User: The target is a DUF3499 family protein from Actinomycetota: MAPNCYRCGKTASAWMAIDYQNRRVWLWDINITAPHEVLSALCRHHADHLAPPIKWTLFDRRNVTEMFQSDKESGAA

The starting nanobody, numbered sequentially rather than by an antibody scheme, is: QVQLVESGGGLVQAGGTLKLSCAASGSISRFHFLAWYRQAPGKQRELVASIANNGSAKYADSVKGRFTISKDNAENTLYLRMNSLKPEDTAVYYCKAIEITEDGPYEYWGQGTQVTVSS

Computed backbone of the complex, before any changes:
Amino acid sequence: MAPNCYRCGKTASAWMAIDYQNRRVWLWDINITAPHEVLSALCRHHADHLAPPIKWTLFDRRNVTEMFQSDKESGAA
Amino acid sequence: QVQLVESGGGLVQAGGTLKLSCAASGSISRFHFLAWYRQAPGKQRELVASIANNGSAKYADSVKGRFTISKDNAENTLYLRMNSLKPEDTAVYYCKAIEITEDGPYEYWGQGTQVTVSS
Repeated sequence: MAPNCYRCGKTASAWMAIDYQNRRVWLWDINITAPHEVLSALCRHHADHLAPPIKWTLFDRRNVTEMFQSDKESGAA
Repeated sequence: QVQLVESGGGLVQAGGTLKLSCAASGSISRFHFLAWYRQAPGKQRELVASIANNGSAKYADSVKGRFTISKDNAENTLYLRMNSLKPEDTAVYYCKAIEITEDGPYEYWGQGTQVTVSS
């Protein structure tokens, strides 16, 4: 069951979490298994255009495919 | 491993007061969501009160004005003060915590403490 974007109501493709204590915003793919109480759903458009406040950091963990590059760097050493 | 242990439940007459505690095995300040839930026999577990990571508290309508959620970072403990208790408050009360990690948020539950309110 895909949730709807909290900003526009379209089908969500991402989960967002806000960490006020550390001034961090997190994004994950909608397919993670996680408790919803700290999550807000975003469609691709709103996730792609998310702009955190000044002095905050955005950690975008969607489509994490860097495992292939890590394997290459391992071999390059 | 995070452990949450509830205490302070018991039998109390209607109109009475109880204070529940949820002791965390580590620093409670690491959690981004803290809450009390309850489950009466034959009913679904329901949210009673929560503290979001921005510090704001929320309450179920059925407990507003009677219950107060709070935490003490120095003692690593979450509290629920319950005033003007009613028989309808009879339930097992559970502590819940959520920690945000780079792999996603993870939730932890306590084992529960029984609250029984008699007429």

Every structure and outcome discussed here is computed, not measured.

What happens with H32I, P105S and E107F?

Expert: Binder H32, in CDR1, hydrogen-bonds to target D19. In CDR3, P105 nestles among target W28, A34, P35, V38 and L39, while E107 touches target P35 near the like-charged E37. The variant underperforms the start in silico and cannot be placed reliably. Losing proline's nonpolar contacts may matter, but no edit is isolated.

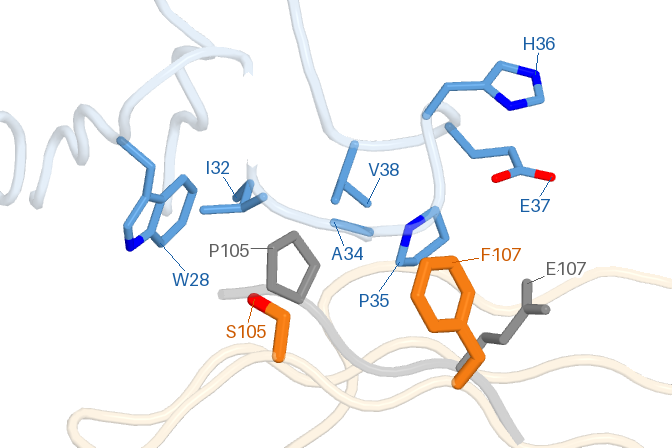
P105S and E107F are overlaid on the earlier pose near target W28, P35 and E37, with old side chains gray, new ones orange and target residues blue. The close-ups each come from a single predicted structure, whose polar contacts are dashed; some don't hold up in repeat predictions, and the text doesn't count them.

User: What about G104N and Y106W?

Expert: In CDR3, G104 grazes target W28 and I32, and Y106 grazes target P35. This pair also underperforms. N104 still brushes target W28, while W106 makes no lasting contact. Binder N53 and E102 lose hydrogen bonds, which may outweigh new links from T101 to target W26 and from E102 to target R61.

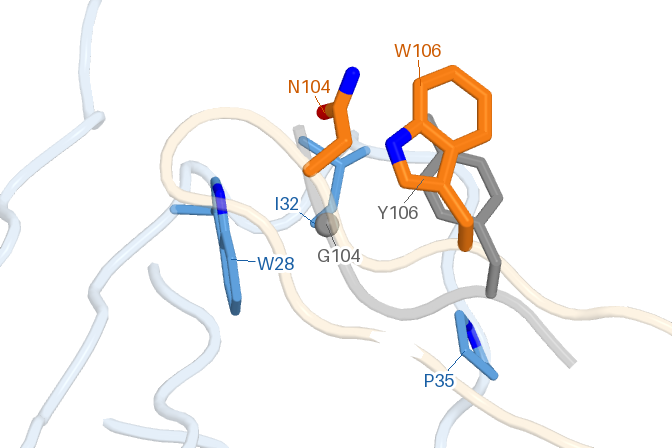
G104N and Y106W appear beside target W28, I32 and P35.

User: And I98R with P105W?

Expert: I98, in CDR3, lies against target P35, E37 and V38, adjoining the patch under binder P105. The variant falls far behind the start, with no dependable pose. A charge and a bulky ring plausibly fit this largely nonpolar surface poorly.

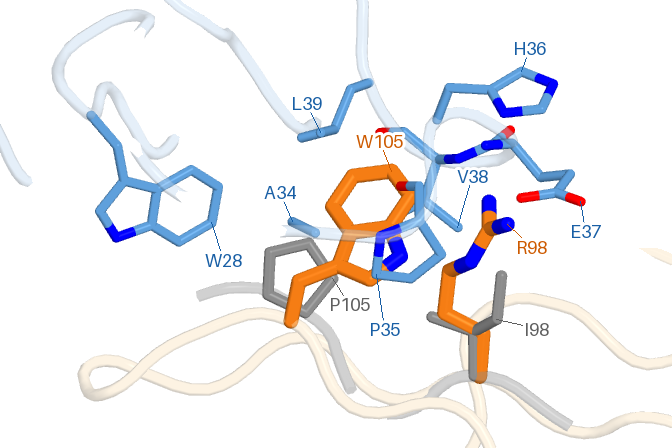
I98R and P105W are overlaid on the earlier pose near target W28, P35 and V38.

User: How do N54D and E99R fare?

Expert: N54, in CDR2, rests on target Y20, and E99, in CDR3, has no stable contact. The variant roughly ties with the start, which stays the running best. The similarly sized D54 keeps the Y20 contact and R99 stays unengaged, which probably explains the tie.

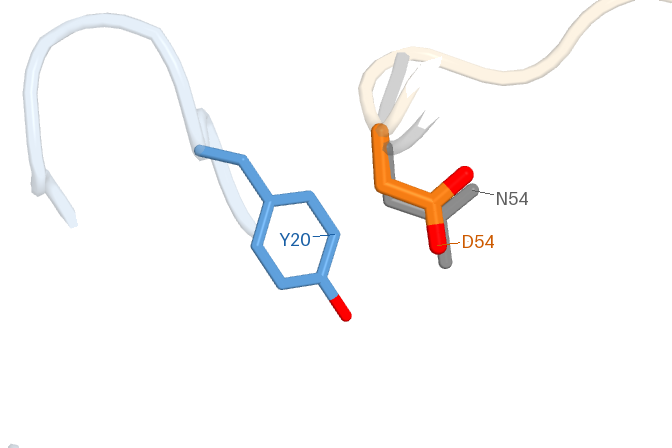
N54D is shown with target Y20.

User: What is the effect of F31Y and E107L?

Expert: F31, in CDR1, has no lasting contact, while binder E107 rests on target P35, close to E37. The variant greatly underperforms the start in silico, and no reliable pose emerges to show why. Relieving the like-charge pairing might seem helpful, but glutamate may support the loop in a way leucine cannot, and F31Y could also contribute.

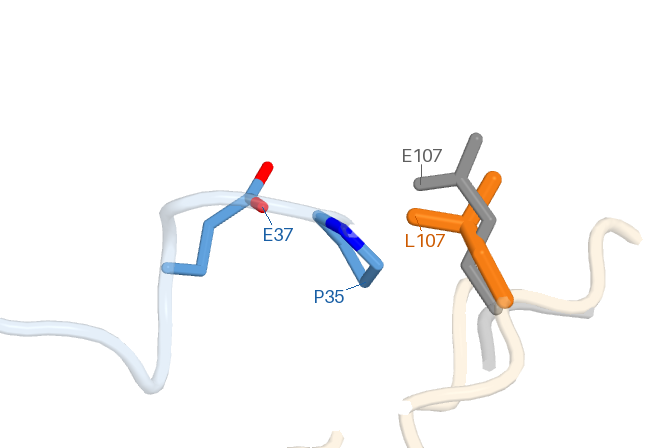
E107L is overlaid on the earlier pose near target P35 and E37.

User: What if N54D comes with F33Y and D103R?

Expert: N54 rests on target Y20, F33, in CDR1, leans on target E37 and V38, and D103, in CDR3, skims target W28. This variant outperforms the start in silico and becomes the running best. Y33 and D54 keep their partners, R103 meets target E66, and binder E102 gains a salt bridge to target R61. Better charge pairing may help, though the credit cannot be divided.

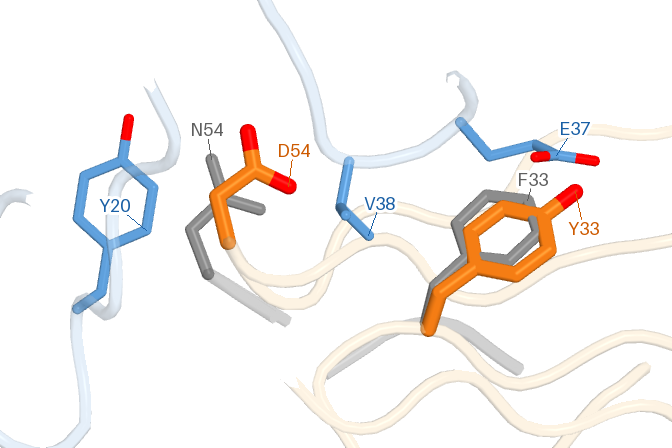
F33Y and N54D appear with target Y20, E37 and V38.

User: From there, what do K96R, T101S and P105I do?

Expert: In CDR3, K96 forms a salt bridge with target E37, T101 brushes target W26 and W28, and P105 occupies its nonpolar patch. The result underperforms the running best. R96 keeps the bridge, but the binder shifts, and I105 trades target A34, V38 and L39 for M67, F68 and Q69. Proline's rigid ring may help seat the loop.

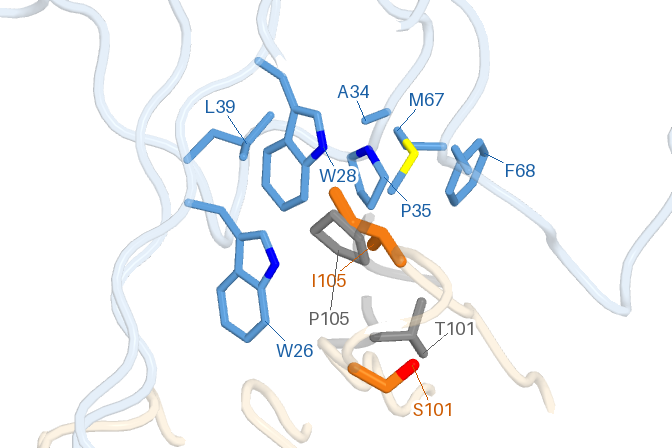
P105I and T101S are shown near target W26, W28, P35, M67 and F68, with the old binder overlaid on the new pose.

User: What about H32F and I100L?

Expert: H32 hydrogen-bonds to target D19, while I100, in CDR3, contacts target A17, W26 and W28. The pair outperforms the running best, and both edits carry forward. F32 gives up the bond but spreads across target A17, I18, D19 and V38. L100 keeps its partners, and binder T101 gains a backbone hydrogen bond to target W28. Broader packing is a plausible cause.

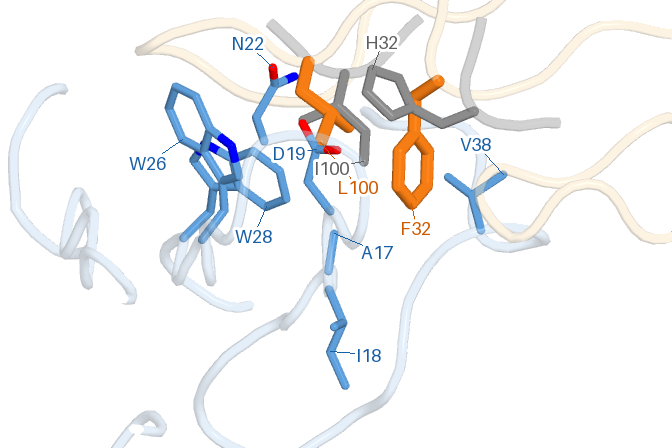
H32F and I100L appear with target A17, D19, W26, W28 and V38.

User: And Y33R, I98V and G104F?

Expert: Y33 touches target V38, I98 touches target P35 and V38, and G104 skims target W28 and I32. This variant underperforms by a wide margin. R33 still reaches target V38, the shorter V98 does not, and F104 settles on target I32. Thinner packing or lost glycine flexibility could be responsible.

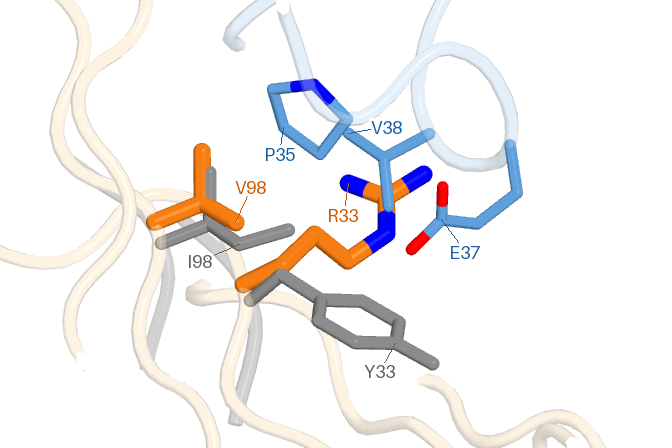
I98V and Y33R are shown near target P35, E37 and V38.

User: What comes of F31L and E99R?

Expert: Neither binder F31 nor E99 holds a steady contact. The prediction is essentially unchanged. L31 only grazes target Q21 and R99 remains free, suggesting that both positions are peripheral.

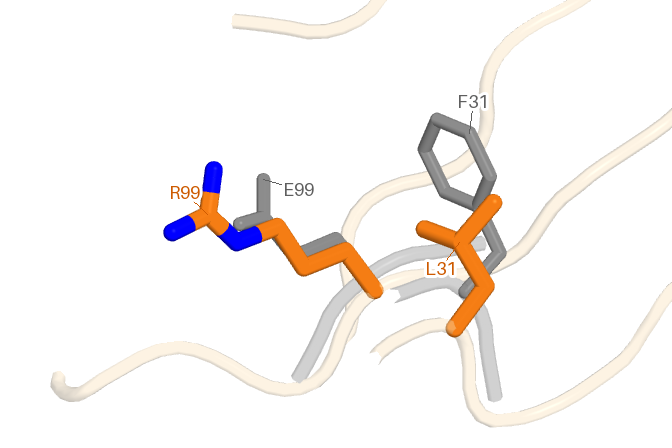
F31L and E99R are shown with no target residue close enough to draw.

User: How about F32L, L100N and G104L?

Expert: F32 covers target A17 through D19 and V38, L100 meets target A17, W26 and W28, and G104 skims target W28 and I32. The variant underperforms badly, and its placement is uncertain. Polar asparagine probably suits the tryptophans poorly, though the other edits may contribute.

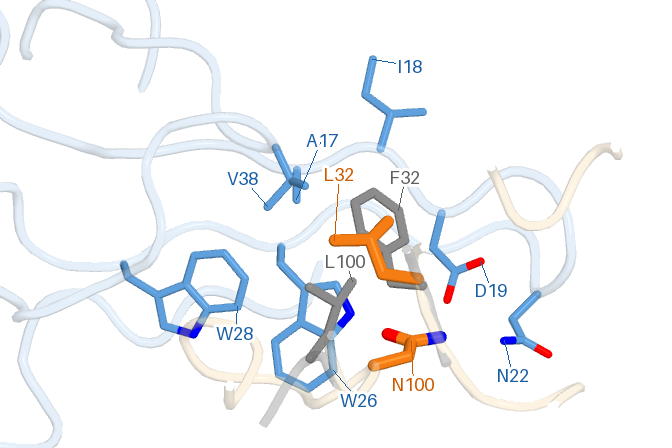
F32L and L100N are overlaid on the earlier pose near target D19, W26 and W28.

User: What do L34M and A52F do?

Expert: L34, in CDR1, and A52, in CDR2, both lack stable target contacts. The variant outperforms the running best in silico and replaces it. M34 stays off the target, and F52 just brushes target V38. Binder Y33 and framework Y37 re-engage target E37, and N53 reaches target Q21, while F32 loses target A17 and E102 loses target W26. The effect may be indirect, as the edited residues' own contacts do not explain it.

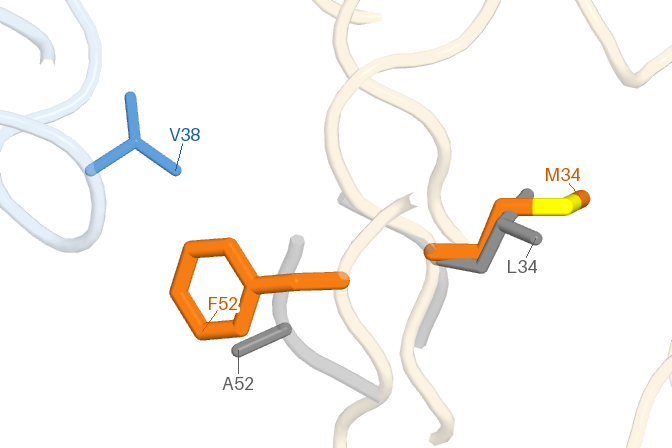
A52F and L34M appear with target V38.

User: And F31L, S56N and A57T?

Expert: F31 and the CDR2 residues S56 and A57 have no lasting hold on the target. This variant comes out about level with the running best. The replacements make no steady contacts either, which likely explains why.

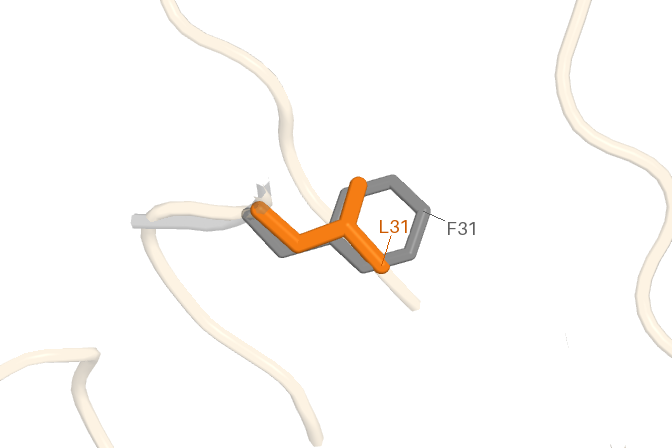
F31L is shown with no target residue within drawing distance.

User: What about F32L, L100R and G104K?

Expert: F32 lies on target I18, D19 and V38, L100 on target A17, W26 and W28, and G104 lightly against target W28 and I32. The variant underperforms heavily and yields no trustworthy pose. Two added charges beside a nonpolar patch may be costly, as may losing the aromatic ring.

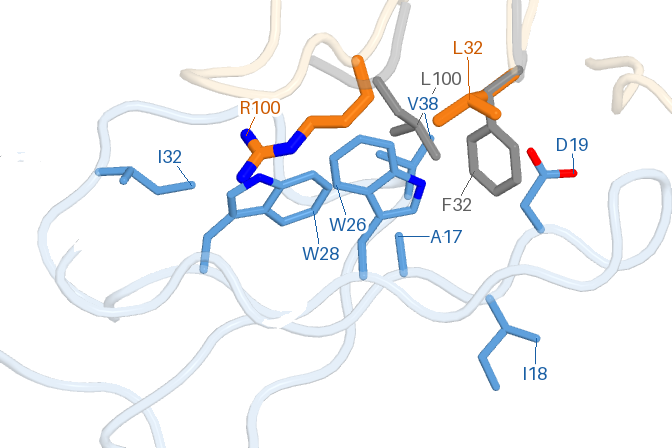
L100R and F32L are overlaid on the earlier pose near target D19, W26 and W28.

User: How do N53R, T101Y and E107Y fare?

Expert: N53, in CDR2, hydrogen-bonds to target D19 and touches Q21, T101 has a backbone bond to target W28, and E107 rests on target P35. The variant lands far below the running best. Yet R53 forms a salt bridge with target D19, and both tyrosines preserve the earlier contacts, so the contacts leave this drop unexplained.

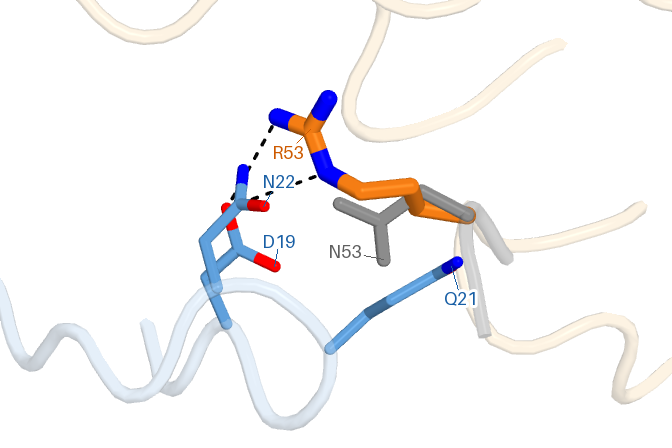
N53R appears beside target D19, Q21 and N22.

User: And Y33K, N53P and T101A?

Expert: Y33 lies against target E37 and V38, while N53 and T101 bond to target D19 and W28, respectively. In silico, this variant underperforms sharply. K33 scarcely reaches its partners and P53 loses the hydrogen bond, while A101 keeps the backbone bond. The first two changes are the likelier causes.

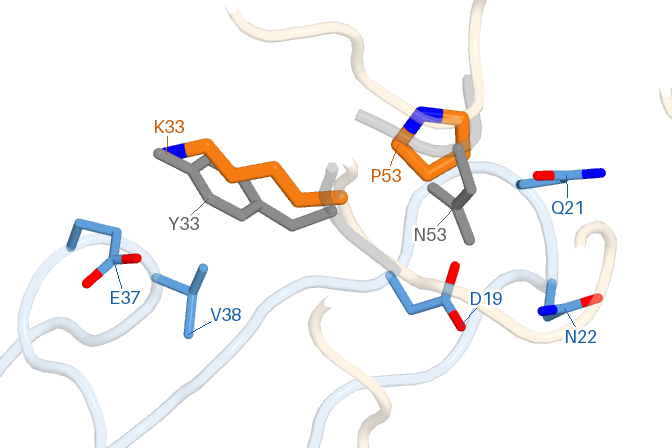
Y33K and N53P are shown with target D19, Q21, E37 and V38.

User: What about S56N with E99R?

Expert: Neither S56 nor E99 engages the target steadily. The variant roughly matches the running best, presumably because the new side chains stay unengaged too.

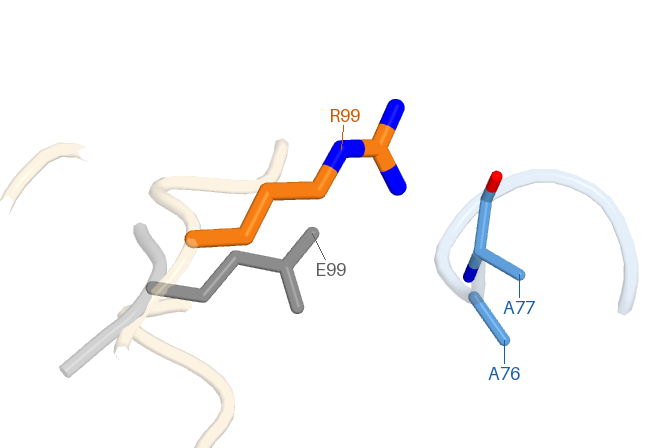
E99R is shown with target A76 and A77.

User: Which design is best overall, and what does this target want?

Expert: The best carries H32F, F33Y, L34M, A52F, N54D, I100L and D103R. It far outperforms the start in silico, with a moderately confident interface. Its sequence is: QVQLVESGGGLVQAGGTLKLSCAASGSISRFFYMAWYRQAPGKQRELVASIFNDGSAKYADSVKGRFTISKDNAENTLYLRMNSLKPEDTAVYYCKAIELTERGPYEYWGQGTQVTVSS

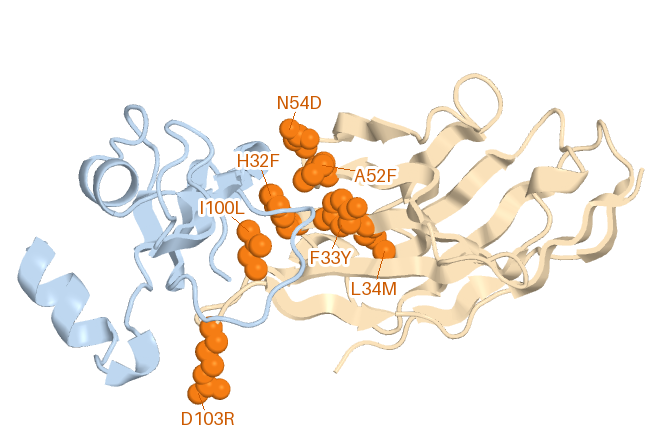
The final complex shows the target in pale blue and the binder in pale orange, with side chains that differ from the start as orange spheres.

The predictions favor nonpolar CDR3 side chains, I98, L100 and P105, over target W26, W28, P35 and V38, with aromatics at binder positions 32 and 33 beside target V38. Polar links surround them: binder Y37 and K96 to target E37, N53 to target D19, and E102 to target R61. Binder M34 and F52 are favored as a pair, while the edits tried at 56, 57 and 99 change little.

The predictions disfavor variants that replace binder P105, put polar or charged residues at 100, shrink or charge 98, enlarge G104, or remove the rings at 32 and 33. Variants replacing binder N53 or E107 also lose, even though E107 sits near a like charge. Because these edits all come in combination, each preference remains an inference.